The target is a bacterial recombinase domain-containing protein.

Target sequence: MKLPYGYVLAGEEIIVHEGKADVVRSIFEYYLVGASLGKIVDMLFAKSIPSPTGNPKWTRAAVDKLLTNKKYIPIVGMKVYLDTQFEKGHRCNVDYDKAGHPRKSTRYQSSSIEME

Starting binder: MKLEDFEILEVKPIKQDGKVYLLLRLKIEEPIPPQKLEVGDYIAEVKSDGNAVVYKKGQPPKYDLNLQ

The two are predicted to dock like this:
């Protein structure tokens, strides 16, 4: 059992690390104003914020995993979390038909993230 | 009751006809009354089995959006 980034053990209790919680809030905010995963990675690197594994630079996958993790609802709030999931859906190039079967979206993606 | 009062077990964004919906699975111990919960500009329609669809107010989905 590993704690998500932003949470730490204080004795036997899991608490929020406030400095890392601010980083988490910034990641969600940047995503919601249109930043790509790559731009968020660059921004974290420019601020000298190491990845959860201690690497100097986050991966895009690590940022994406953070944005989907429902354990961040206590830090960012339900509305911000839902806004983020909607934005991830908007950036996705998969569309579902009336019967619920997936197909490639024909719409241009206007977000800063590249799906290819 | 608020959506925040539930533990969310699964979240799946889907896009249908260019519109995004969220499919949620909420942890419940027993069947609950179907209900609509507000979160900002969103409505979460929760079924008795804990499955839910989230959509922007005024943009409800068709009845049969299901996790597949």
């Amino acid at each position: 059992m590993k704690l998500p980034y932003g949470y730490v053990l204080a004795g036997e209790e899991i608490i929020v690390h406030e400095g890392k919680a601010d980083v988490v809030r910034s990641i969600f905010e940047y995503y919601l104003v249109g930043a790509s995963l790559g731009k968020i990675v660059d921004m974290l690197f420019a601020k000298s914020i190491p990845s959860p594994t201690g690497n100097p630079k986050w991966t895009r996958a690590a940022v994406d995993k953070l944005l989907t993790n429902k354990k961040y609802i206590p830090i960012v709030g339900m509305k911000v979390y839902l806004d983020t999931q909607f934005e991830k859906g908007h950036r996705c190039n998969v569309d579902y038909d009336k019967a619920g079967h997936p197909r490639k979206s024909t719409r241009y993606q206007s977000s800063s993230i590249e799906m290819e | 009751m608020k959506l925040e009062d539930f533990e969310i077990l699964e979240v799946k964004p889907i896009k249908q006809d260019g519109k995004v919906y969220l499919l949620l699975r909420l942890k419940i111990e027993e069947p609950i009354p179907p209900q609509k919960l507000e979160v900002g500009d969103y409505i979460a329609e929760v079924k008795s089995d804990g499955n839910a669809v989230v959509y922007k107010k005024g943009q409800p989905p068709k009845y049969d959006l299901n996790l597949q």

Every structure and outcome here is a computational prediction, and none has been tested by experiment.

## Step 1: P13H + L22W

In the starting binder, our first baseline, P13 on strand 1 grazes target Q85 and G89, while L22 on strand 2 rests against the target's helical L82, Q85 and F86. The double mutant scores far below the baseline. The model cannot place it reliably, so there are no new contacts to read. Tryptophan may be too bulky against the helix, but the mutations cannot be judged separately.

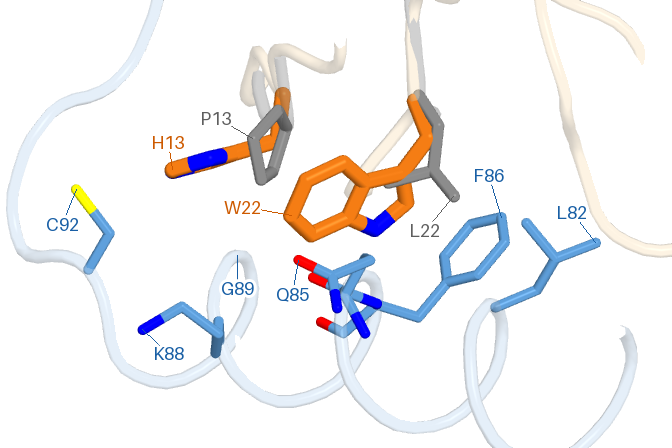
P13H + L22W laid onto the baseline pose near target L82, Q85, F86 and G89, with old side chains gray, new ones orange and target residues blue. The close-ups each come from a single predicted structure, whose polar contacts are dashed; the text follows the consensus of the predictions, so the two can differ.

## Step 2: L22F

Binder L22, against target L82, Q85 and F86, now changes alone. The calculation strongly disfavors the mutation. F22 keeps Q85 and F86 but loses L82, and the binder shifts, taking its V11 off target Y81 and Q85 and its V20 off target H90. A rigid aromatic ring probably fits this spot poorly, which would also account for step 1.

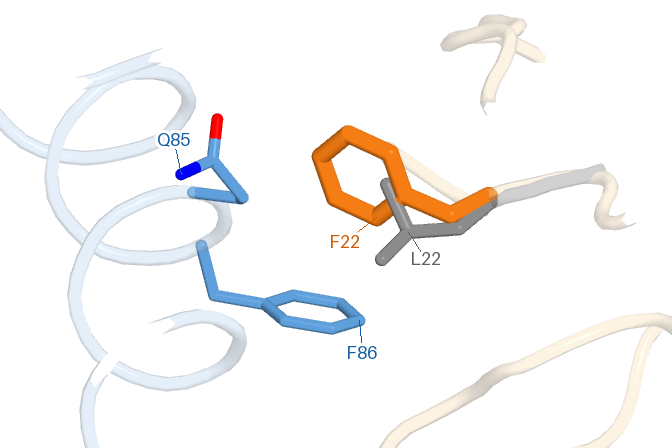
L22F beside target Q85 and F86, with the old binder laid onto the new pose.

## Step 3: V39Y + D41E

Binder V39, on strand 3, touches target M78, K79 and L82; the binder's loop residue D41 only brushes K79. The pair outperforms the baseline in silico, and both mutations are carried forward. Y39 keeps valine's partners and adds a hydrogen bond to the K79 backbone, while E41 sits near the like charge of target D83. Elsewhere, binder Q16 gains target Y96, and binder L3 and E4 leave M78. Tyrosine's reach and hydroxyl offer a plausible explanation, though its effect is not isolated.

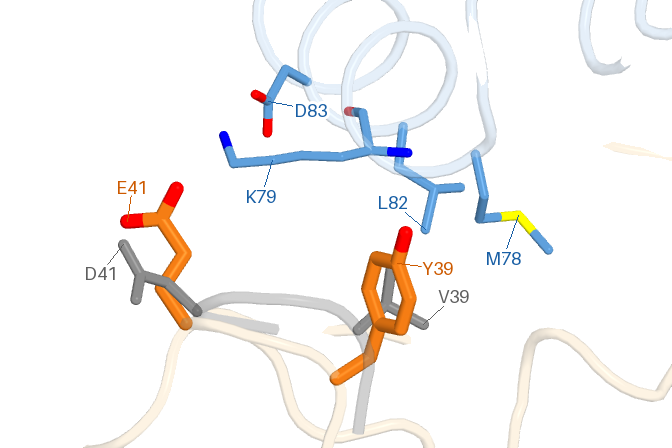
V39Y + D41E with target M78, K79, L82 and D83.

## Step 4: Q16K + Y39W

Binder Q16, on strand 1, lies against target Y96 and hydrogen-bonds to the D97 backbone. Binder Y39 covers target M78, K79 and L82 and bonds to the K79 backbone. By the model, this variant is much less likely to bind. K16 retains Y96 and forms a salt bridge with D97, but W39 loses M78, both backbone bonds disappear and the pose moves. The new charge pair apparently cannot make up for these losses; either mutation could be responsible.

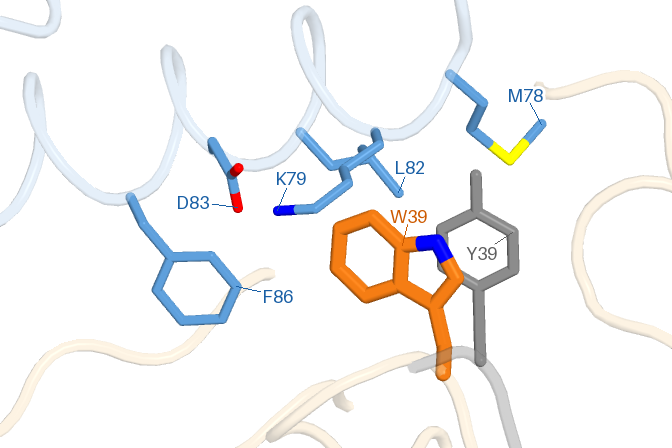
Y39W among target M78, K79, L82, D83 and F86.

## Step 5: D17M

The backbone of binder loop residue D17 hydrogen-bonds to target D95, and the two acidic side chains lie close together. The mutation is predicted to stabilize the complex and joins the baseline. M17 keeps that bond, pairs its backbone with that of target Y96, and lies along D97 and K98. Binder Q68 also gains a backbone bond with target G100. The benefit likely comes from replacing a repelled charge with a flexible, neutral side chain that can pack.

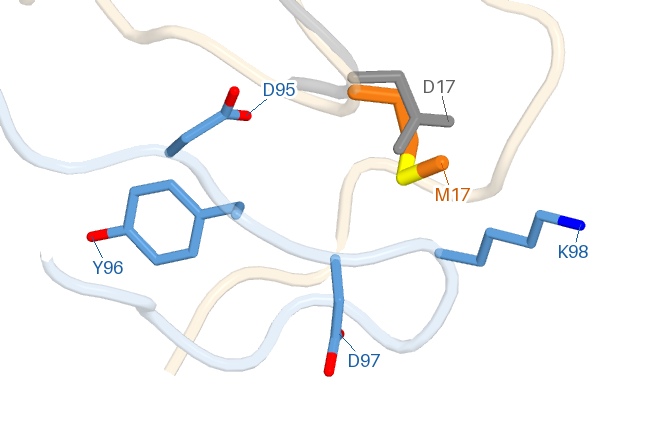
D17M alongside target D95, Y96, D97 and K98.

## Step 6: K15R + G18N

Binder K15, on strand 1, hydrogen-bonds to the backbones of target H90 and C92, contacts H90 and D95, and pairs its main chain with Y96. The backbone of binder loop residue G18 bonds to D95. The variant scores below the baseline. R15 holds C92 and Y96 and reaches target S105, but gives up H90 and D95; N18 finds no lasting partner. Arginine may fit the lysine site less well, or the loop may need glycine's flexibility.

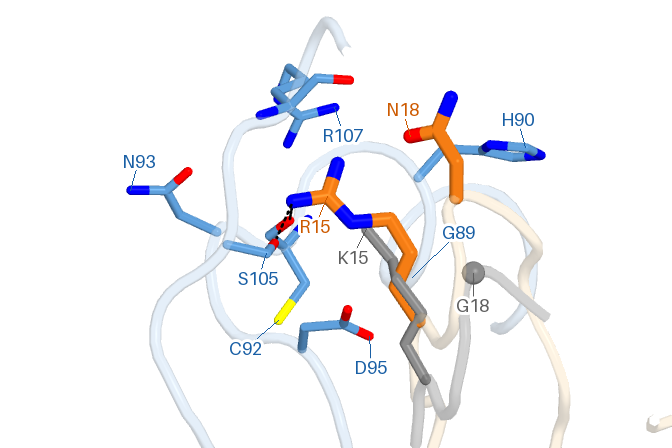
K15R + G18N near target H90, C92, D95 and S105.

## Step 7: Q16W + Y39F

Both outgoing binder side chains combine packing with a hydrogen bond to the target backbone, Q16 at D97 and Y39 at K79. In silico, the replacements underperform. W16 leans on target Y96 and G100, and F39 still covers target M78, K79 and L82, but neither makes the old bond. Binder Q68 also loses G100. This suggests that the polar groups matter, without showing which matters more.

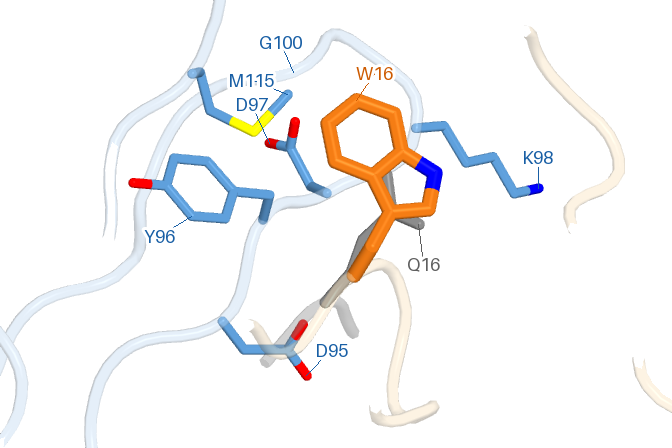
Q16W near target Y96, D97, K98 and G100.

## Step 8: I8K

Binder I8, in a loop, contacts target M78 and hydrogen-bonds through its backbone to target K70. Lysine here is predicted to destabilize the complex greatly. K8 merely skims K70, binder V11 loses target Y81, and binder Y39 loses its bond to target K79, although binder Q68 gains one to target H101. A positive charge probably suits neither the nonpolar M78 nor the nearby K70.

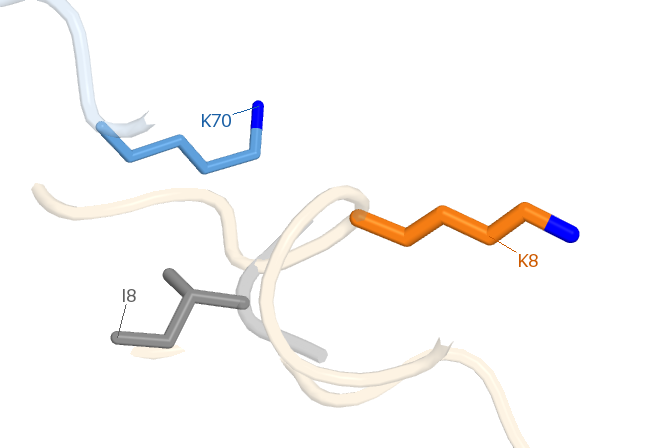
I8K beside target K70, with the old binder laid onto the new pose.

## Step 9: V11I

On strand 1, binder V11 sits against target Y81 and Q85. The mutant scores about level with the baseline, so valine stays. I11 touches the same residues, suggesting room for an extra methyl group but little to gain from it.

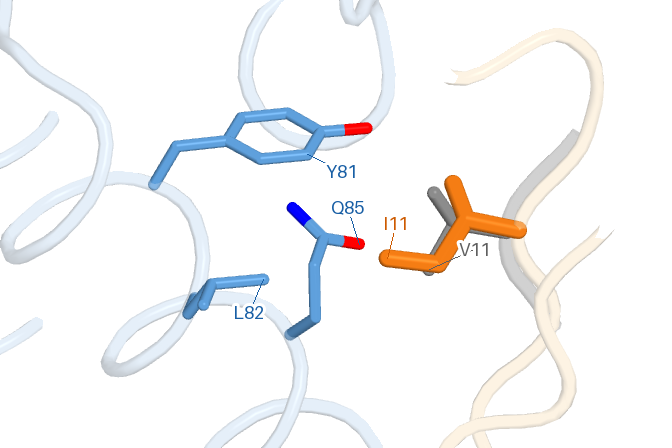
V11I with target Y81, L82 and Q85.

## Step 10: L9M + K15E

Binder L9, on strand 1, has only glancing contact with target K70, whereas binder K15 engages target H90, C92, D95 and Y96. The pair is heavily disfavored by the calculation. M9 remains peripheral, E15 holds no stable contact, and in the shifted pose binder Q16 and M17 lose contacts along target D95 to D97. Glutamate cannot donate lysine's hydrogen bonds and may be repelled by D95, though L9M could also contribute.

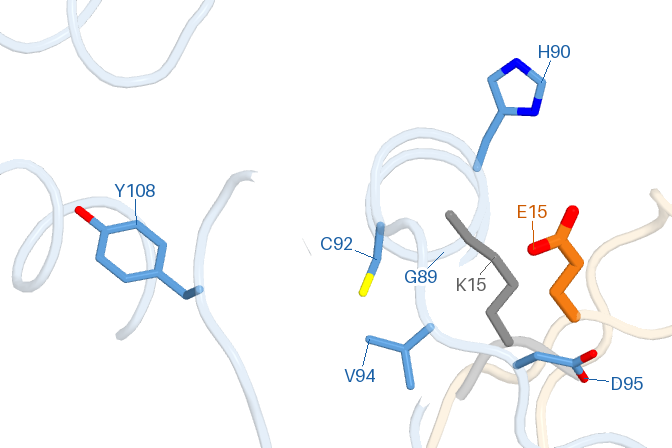
K15E near target G89, H90, C92 and D95.

## Step 11: L9T

Binder L9, which hardly reaches target K70, is now mutated by itself. The result falls far below the baseline. T9 is just as marginal, yet the binder moves: its Y39 leaves target M78 and K79, while its P13 and V46 meet target G89 and F86, respectively. Contacts at position 9 do not explain this; leucine may support the binder's own fold.

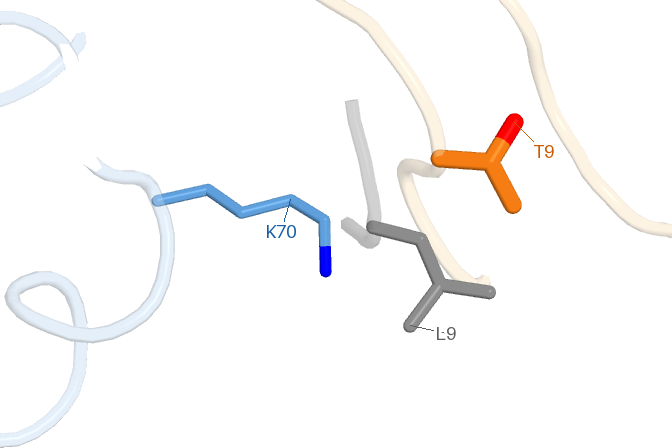
L9T near target K70, with the old binder laid onto the new pose.

## Step 12: K15W

This step changes only binder K15, the partner of target H90, C92, D95 and Y96. The model makes binding far less likely. W15 bonds to the target G89 backbone and settles against G89, N93, S111, S112 and M115. The pose changes, and binder Q16 and M17 again lose contacts along target D95 to D97. Lysine's slender chain and terminal amine seem to hold this strand in place in a way that added surface cannot.

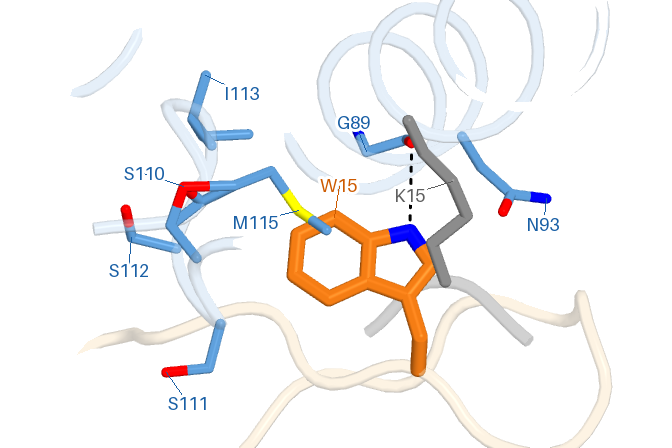
K15W among target G89, N93, S111, S112 and M115.

## Step 13: V20I

Binder V20, on strand 2, nestles against target F86, G89 and H90. The calculation has no clear preference, and the baseline stands. I20 keeps these partners, while binder P13 and K56 pick up target Q85 and F86, respectively. Either branched side chain appears adequate here.

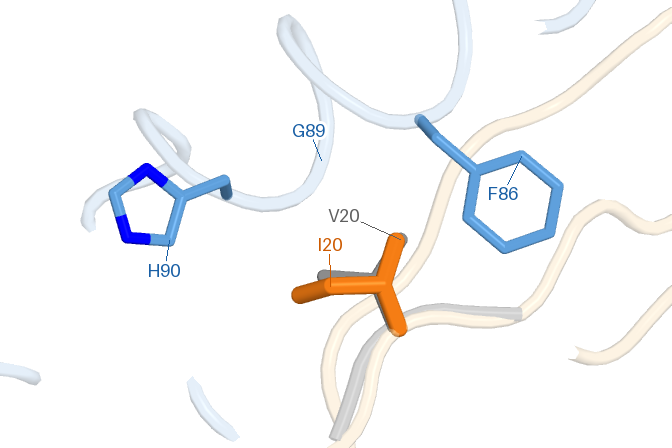
V20I against target F86, G89 and H90.

## Step 14: E41D + Y55W

Binder E41 lies near the negative charge of target D83, and binder Y55, on strand 5, just grazes target F86. Predicted stability is essentially unchanged, and neither mutation is kept. D41 has no persistent contact, and W55 stays at the fringe of F86. Since position 41 reverts without evident cost, V39Y probably drove the gain in step 3, unless Y55W masks a loss.

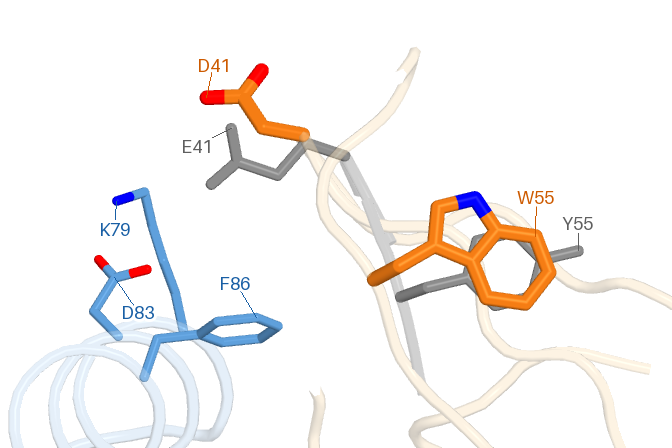
E41D + Y55W with target K79, D83 and F86.

## Step 15: Y63F + Q68S

In the binder's C-terminal loop, Y63 rests on target K98 and Q68 shares a backbone hydrogen bond with target G100. The variant performs on par with the baseline in silico and is not adopted. F63 still meets K98, while S68 loses its hold on the target. Both the hydroxyl and the terminal bond look dispensable.

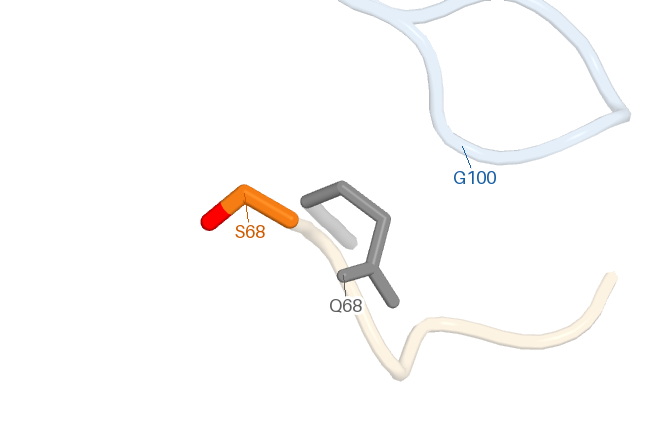
Q68S near target G100.

## Step 16: L22M + Y39G

In the baseline, binder L22 touches target Q85 and F86, and binder Y39 spans target M78, K79 and L82, with its bond to the K79 backbone. This combination scores far lower. M22 keeps leucine's partners and adds L82, but G39 retains none of tyrosine's. Binder E4 and P13 gain target M78 and Q85, respectively. Removing the tyrosine is the likelier cause, and glycine may also loosen the strand, but L22M is not tested alone.

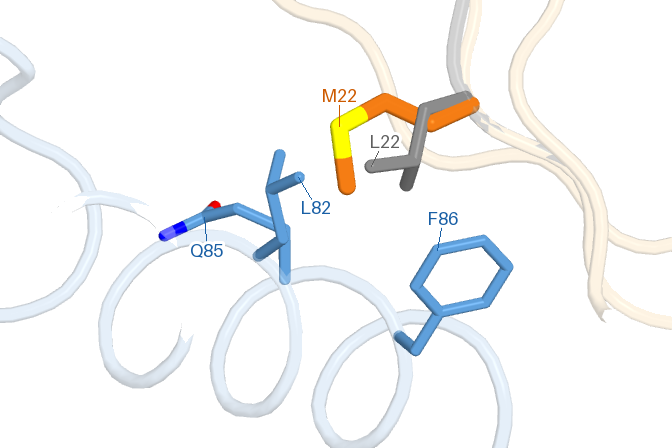
L22M against target L82, Q85 and F86.

## Final design

The best design is the baseline from step 5, carrying D17M + V39Y + D41E. It scores far above the starting binder, and the model is confident in its interface.

Final binder: MKLEDFEILEVKPIKQMGKVYLLLRLKIEEPIPPQKLEYGEYIAEVKSDGNAVVYKKGQPPKYDLNLQ

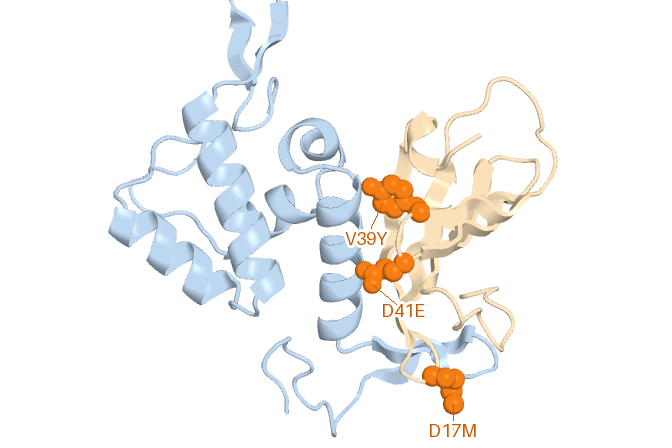
The final complex, with the target pale blue, the binder pale orange and side chains that differ from the start as orange spheres.

## What this target wants

Along the target's helical surface from M78 to H90, the predictions favor aliphatic side chains at binder positions 8, 11, 20 and 22, with valine or isoleucine serving equally at 11 and 20. At binder position 39 they favor tyrosine, which both packs and bonds to the target K79 backbone. Binder Y42 and V54 also cover target F86, and Y42 bonds to target D83, but neither is varied.

Along target H90 to K98, backbone hydrogen bonds appear central. The favored binder has lysine at 15, glutamine at 16, neutral methionine at 17 and glycine at 18, though the evidence for 16 and 18 comes only from paired mutations. Binder positions 41, 55, 63 and 68 tolerate the changes tried.

The calculations argue against an aromatic ring at binder position 22, lysine at 8, aspartate at 17 and tryptophan at 15, and probably against an acid at 15 or glycine at 39. They also favor keeping binder L9, despite its faint contact with the target. New contacts alone are a poor guide: every variant that shifts the pose scores far below its baseline, whatever it gains.